The target was a DUF2845 domain-containing protein from Pseudomonas.

Target sequence: MPFNALRVSVLLILSTIVWPAHAESLRCGSQLVNTDDHISEIYRKCGRPGSRANLGYIEVVDSYRRRSDVKVEEWVYGPWNGMYHYLTFRGDRLFKIESKRGQ

Starting nanobody, with residues numbered sequentially: QVQLVESGGGLVQAGGSLRLSCAASGSTSSIRYMGWYRQAPGKERELVAAIEISSGTEYYADSVKGRFTISRDNAKNTVYLQMNSLKPEDTAVYYCAARLFGSSYDYWGQGTQVTVSS

Computed backbone of the complex, before any changes:
Amino acid sequence: MPFNALRVSVLLILSTIVWPAHAESLRCGSQLVNTDDHISEIYRKCGRPGSRANLGYIEVVDSYRRRSDVKVEEWVYGPWNGMYHYLTFRGDRLFKIESKRGQ
Amino acid sequence: QVQLVESGGGLVQAGGSLRLSCAASGSTSSIRYMGWYRQAPGKERELVAAIEISSGTEYYADSVKGRFTISRDNAKNTVYLQMNSLKPEDTAVYYCAARLFGSSYDYWGQGTQVTVSS
Repeated sequence: MPFNALRVSVLLILSTIVWPAHAESLRCGSQLVNTDDHISEIYRKCGRPGSRANLGYIEVVDSYRRRSDVKVEEWVYGPWNGMYHYLTFRGDRLFKIESKRGQ
Repeated sequence: QVQLVESGGGLVQAGGSLRLSCAASGSTSSIRYMGWYRQAPGKERELVAAIEISSGTEYYADSVKGRFTISRDNAKNTVYLQMNSLKPEDTAVYYCAARLFGSSYDYWGQGTQVTVSS
């Protein structure tokens, strides 16, 4: 039976070429939150943040060229094991997670 | 820690313009956001505008949208608030504020008075 070293190499190459993109995530104890999760789910899973800030509104333009204002908030969690986690909400949805080690 | 120094306040007639400046010094490489808050006599301090330093994204209160513009000098640790079409309701002490990485503390300037006469 012919063994093809190319089959093994092709499998290894294909397995390393493309990985699915993943939404940003934060672990809060045993629970996981992701970008686009509703703000109420973040509060339920992660609890009260150490800091909240109202950042005002940002204008967004949709594909139909409609303009709307979306409220922006920032929640800060931590320090957890020396890390601070900065969660940006646009409207009622988690838009961005940024983590930085504390000084 | 950072120190914030505001300038540019004053007296102006309604419909006029002013430009506020806020210079930051100290641990400025840690700044996430800089922004402007205001407080009128007998009222709570309220957000006016903020800018995220890394992205340049600008945020505004509804009451000032379309009239005020926040901006930053990339070569300096200075933010500006261009205030156009001023109204008497804009009369307040304007405070510069900063938020830093590695902390949840806000840093505040001493404030600059803006007075808009009718």

All structures and binding outcomes described here were computed, and none rested on a measured affinity.

## Step 1: R32F and S104L

The starting nanobody, the first template, received R32F in CDR1 and S104L in CDR3. It could not be placed reliably on the target, so neither original residue had assignable contacts. The pair was predicted to diminish binding and was dropped. The variant's placement was equally uncertain, leaving the loss unexplained.

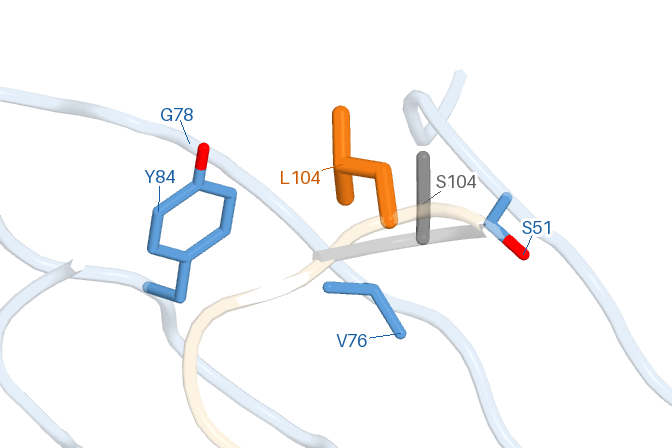
S104L with target S51, V76, G78 and Y84, showing the old side chain in gray, the new in orange and target residues in blue. In every panel, a dashed line is a polar contact in that particular model; some don't hold up in repeat predictions, and the text doesn't count them.

## Step 2: Y33H

Y33 in CDR1, likewise without a known partner, became histidine. This was predicted to boost binding, and the variant became the template. A credible complex emerged, with H33 against target L55; the smaller ring may have fitted there more easily.

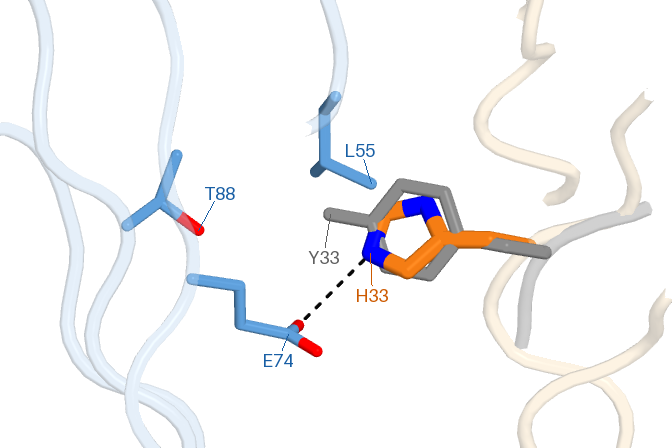
Y33H with target L55, E74 and T88.

## Step 3: F101Y

F101Y altered a CDR3 ring that lay against target Y86, E98 and K100. Predicted binding was essentially unchanged, and phenylalanine stayed. Tyrosine preserved the packing and hydrogen-bonded to target E98, a bond that perhaps only repaid the cost of taking its hydroxyl out of water.

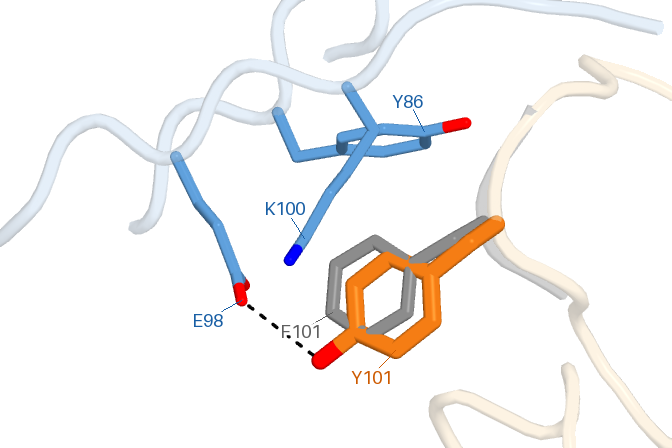
F101Y with target Y86, E98 and K100.

## Step 4: E58T and S104H

E58T changed a CDR2 residue that grazed target Y57 and I58, while S104H replaced a serine in faint contact with target S51, V76 and Y84. The result was a large predicted gain, and both mutations were kept.

T58 remained peripheral. H104 packed against target G50, S51, V76 and Y84 and hydrogen-bonded to S51 and the G78 backbone. Binder Y59 also gained contact with target Y57, and the binder's G102 backbone bonded to target Y84. A polar ring plausibly filled space that serine could not, although this step did not separate the mutations.

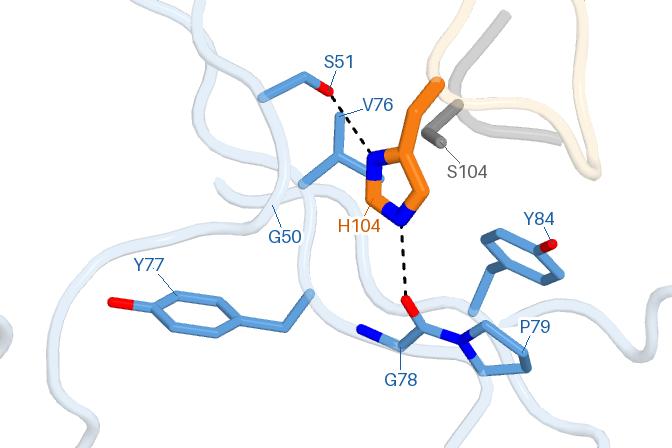
S104H with target G50, S51, V76, G78 and Y84.

## Step 5: R32K and D106L

R32K replaced an arginine that contacted target Y86 and formed a salt bridge with E74; D106L replaced a CDR3 aspartate with no persistent partner. Together they were expected to help, and both entered the template.

K32 bridged both target E74 and E98 while still touching Y86, and L106 brushed target A53. Binder H33, A50 and R99 gained contacts with target E74, L55 and S51, respectively, while a few others disappeared, including a salt bridge from binder E52 to target K96. Better charge pairing may have contributed, but neither mutation was tested alone.

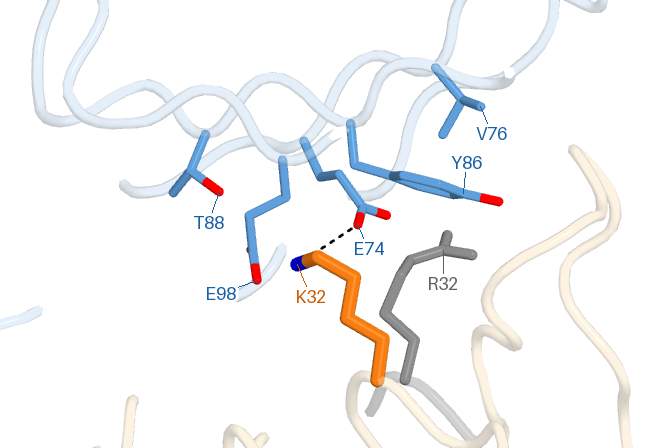
R32K with target E74, Y86 and E98.

## Step 6: G102S and S103R

G102S and S103R changed adjacent CDR3 residues whose backbones hydrogen-bonded to target Y86. The variant scored below the template and was discarded. Both bonds survived, and new ones joined S102 to the target's R101 backbone and R103 to target Q103. However, binder A50 lost target L55 and binder H104 lost target V76, suggesting that the added bulk disturbed packing elsewhere.

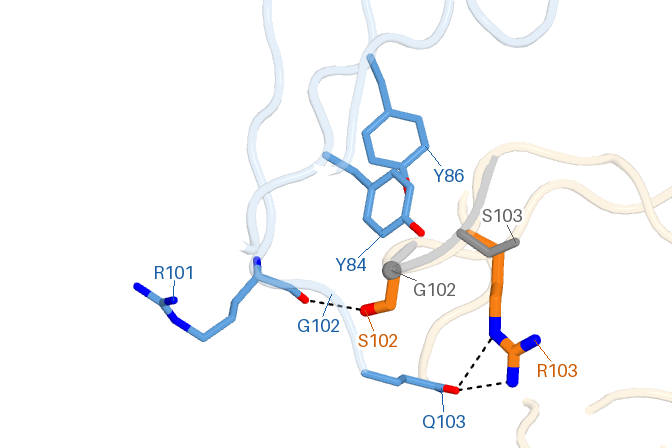
G102S and S103R with target Y86, R101, G102 and Q103.

## Step 7: E52I and Y59S

In CDR2, E52I removed a negative charge near target E98, and Y59S removed a ring resting on target L55, G56, I58 and V72. The combination was predicted to be harmless but no improvement, so the template stood. I52 skimmed target L55, while S59 bonded to that residue's backbone and contacted G56 and Y57. The new bond and relief of repulsion may have offset the lost packing.

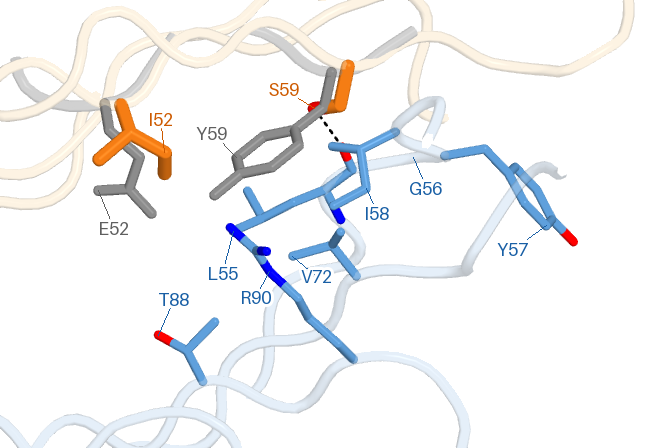
Y59S and E52I with target L55, G56, Y57, I58 and V72.

## Step 8: T58E

T58E restored the original glutamate where threonine lightly touched target Y57 and I58. The variant scored level with the template, and T58 was retained. Glutamate made the same marginal contacts, implying that the predicted gain in step 4 came mainly from S104H.

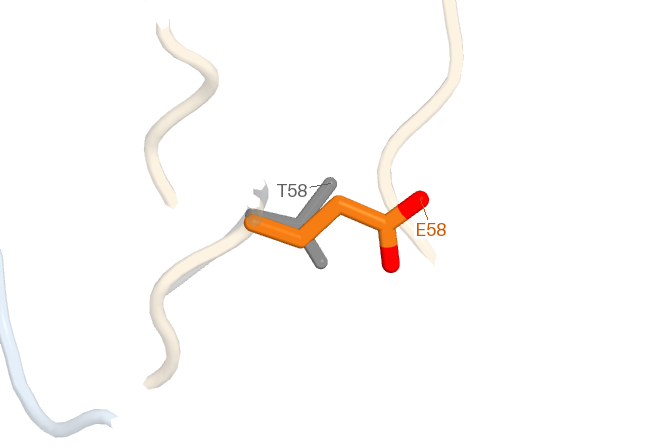
T58E, with no target residue close enough to be drawn.

## Step 9: A50P and T58V

A50P altered a CDR2 alanine packed against target L55, and T58V altered the threonine bordering target Y57 and I58. This pair was predicted to be harmful and was not kept. Both positions held their contacts, and binder H104 and K65 gained some, but binder H33, Y37 and L47 lost contacts with target E74, N54 and G56, respectively. Proline, which restricts the backbone, may have distorted the supporting strand, though its effect was not isolated.

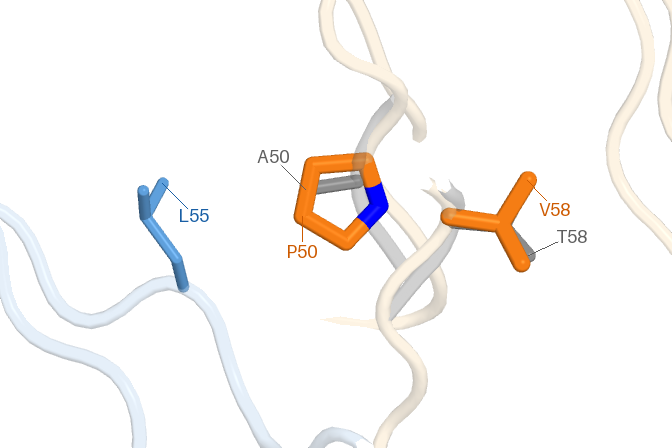
A50P and T58V with target L55.

## Step 10: E52D and G102S

E52D shortened the acidic side chain near target E98, and G102S replaced the glycine whose backbone bonded to target Y86. A large predicted loss followed, and the template was unchanged. D52 still faced a like charge, S102 lost the backbone bond, and binder A50 again left target L55. Both variants containing G102S had fared worse, hinting that glycine suited this loop, though each carried a second mutation.

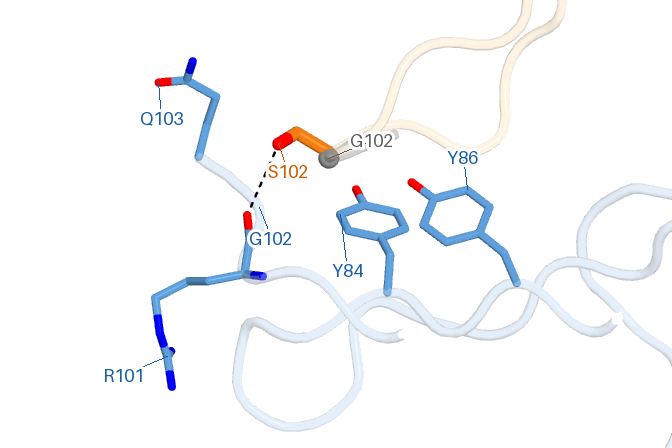
G102S with target Y84, Y86, G102 and Q103.

## Step 11: Y59K

Y59K put lysine in place of the ring covering target L55, G56, I58 and V72. It was predicted to diminish binding sharply and was rejected. Lysine retained these contacts except I58. Since serine had been tolerated alongside E52I, a long, charged side chain on this largely nonpolar patch seemed a likelier cause than loss of the ring alone.

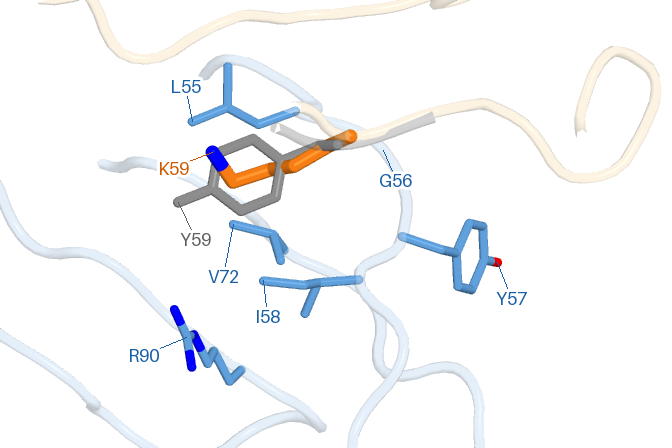
Y59K with target L55, G56, I58 and V72.

## Step 12: Y59R

Y59R substituted arginine for the same tyrosine on the target's L55 patch. The variant scored far below the template and was set aside. Like lysine, arginine touched target L55, G56 and V72 but missed I58, supporting the inference that positive charge was poorly accommodated.

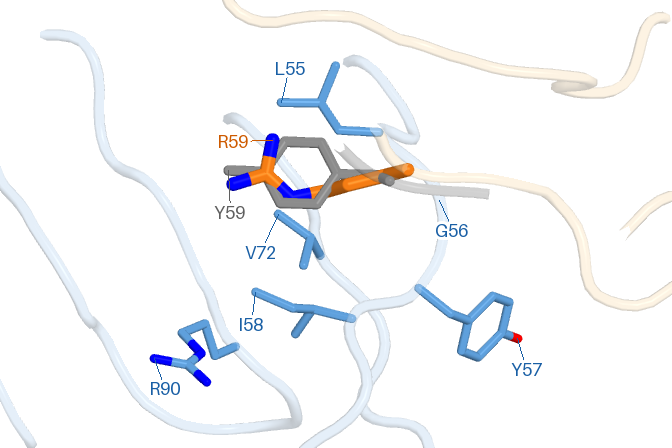
Y59R with target L55, G56, I58 and V72.

## Step 13: Y59R and F101Y

Y59R was next combined with F101Y, changing the rings on the L55 patch and on target Y86, E98 and K100. The pair was expected to hurt, though less than Y59R alone, and was dropped. R59 now reached target I58 but lay near the like charge of target R90. Y101 exchanged packing on target E98 for a hydrogen bond and may have softened the loss, despite being neutral on an earlier template.

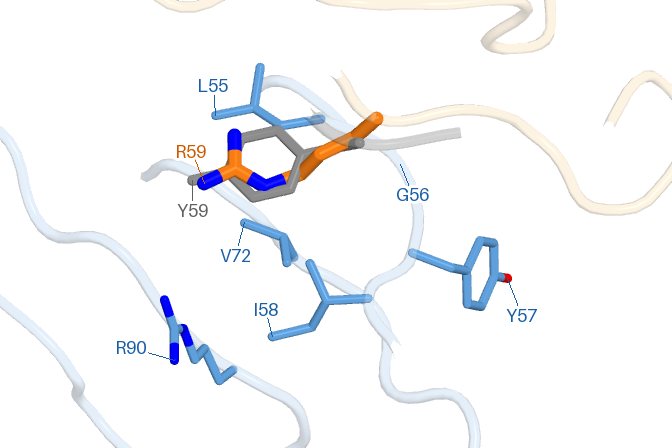
Y59R with target L55, I58, V72 and R90.

## Step 14: R99Y

R99Y replaced a CDR3 arginine that hydrogen-bonded to target S51, packed against E74, V76 and Y86, and formed a salt bridge with E74. The predicted loss was large, so arginine stayed. The variant could no longer be positioned reliably, probably because tyrosine could not reproduce this combination of reach and charge.

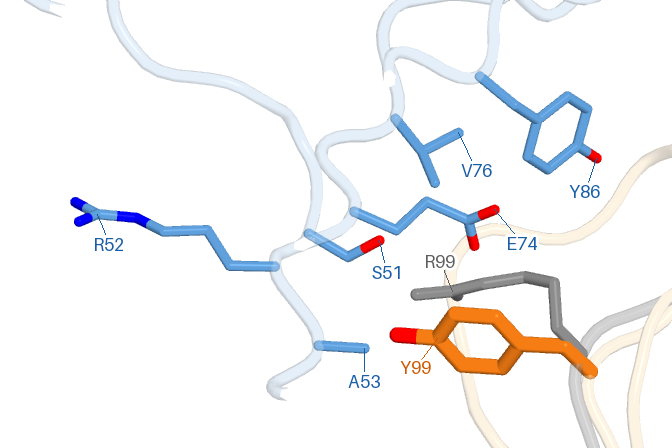
R99Y with target S51, E74, V76 and Y86.

## Step 15: Y59K and L100S

Y59K, at the L55 patch, was paired with L100S in CDR3, where the leucine's backbone bonded to target Y86. The pair was predicted to be very harmful and was discarded. No dependable complex remained to interpret. Because Y59K alone had caused a large predicted loss, the contribution of L100S was unclear.

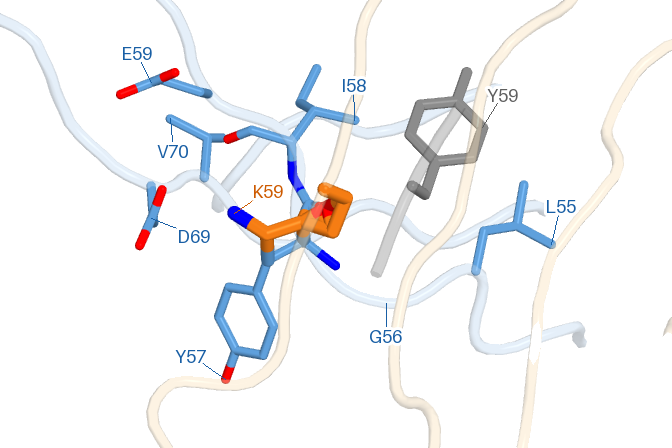
Y59K with target L55, G56, Y57 and I58.

## Step 16: K32I and R99S

K32I and R99S replaced two basic residues that both contacted target Y86 and paired with E74, with K32 also bridging to E98. The variant scored far below the template and was rejected. Its binding mode was unresolved, plausibly because the target's acidic pair had lost both countercharges.

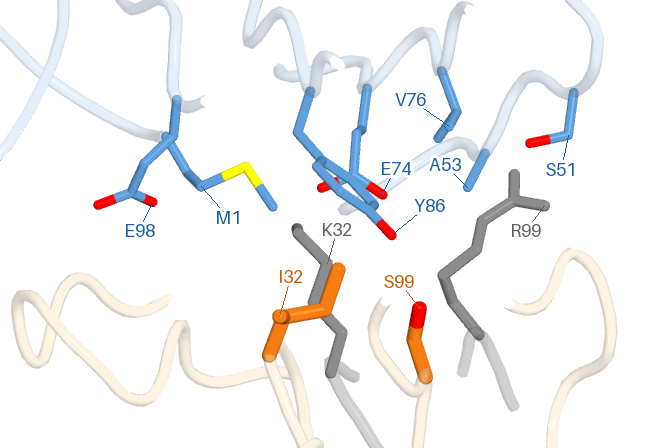
R99S and K32I with target S51, E74, Y86 and E98.

## The resulting design

The best design was the template from step 5, carrying R32K, Y33H, E58T, S104H and D106L. It scored far above the starting nanobody, and its interface was modelled with confidence.

Final sequence: QVQLVESGGGLVQAGGSLRLSCAASGSTSSIKHMGWYRQAPGKERELVAAIEISSGTTYYADSVKGRFTISRDNAKNTVYLQMNSLKPEDTAVYYCAARLFGSHYLYWGQGTQVTVSS

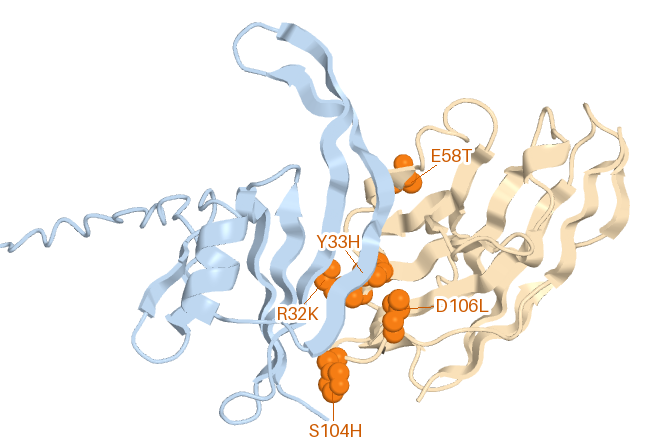
The final complex, with the target in pale blue, the binder in pale orange and side chains differing from the start as orange spheres.

The predictions favored basic side chains at binder positions 32 and 99, facing the target's acidic E74 and E98. They also favored histidine at 33, against target L55 and E74, and at 104, against target V76 and Y84. The backbone of binder residues 100, 102 and 103 bonded to target Y86, with an aromatic ring at 101 alongside. On the target strand from N54 to I58, binder Y37, L47, A50 and Y60 joined an uncharged residue at 59, either tyrosine or, with E52I, serine. Position 58 appeared permissive.

The clearest changes to avoid were positive charge at binder position 59 and loss of R99. Serine at 102 and proline at 50 also appeared unfavorable, although both were tested only alongside other mutations.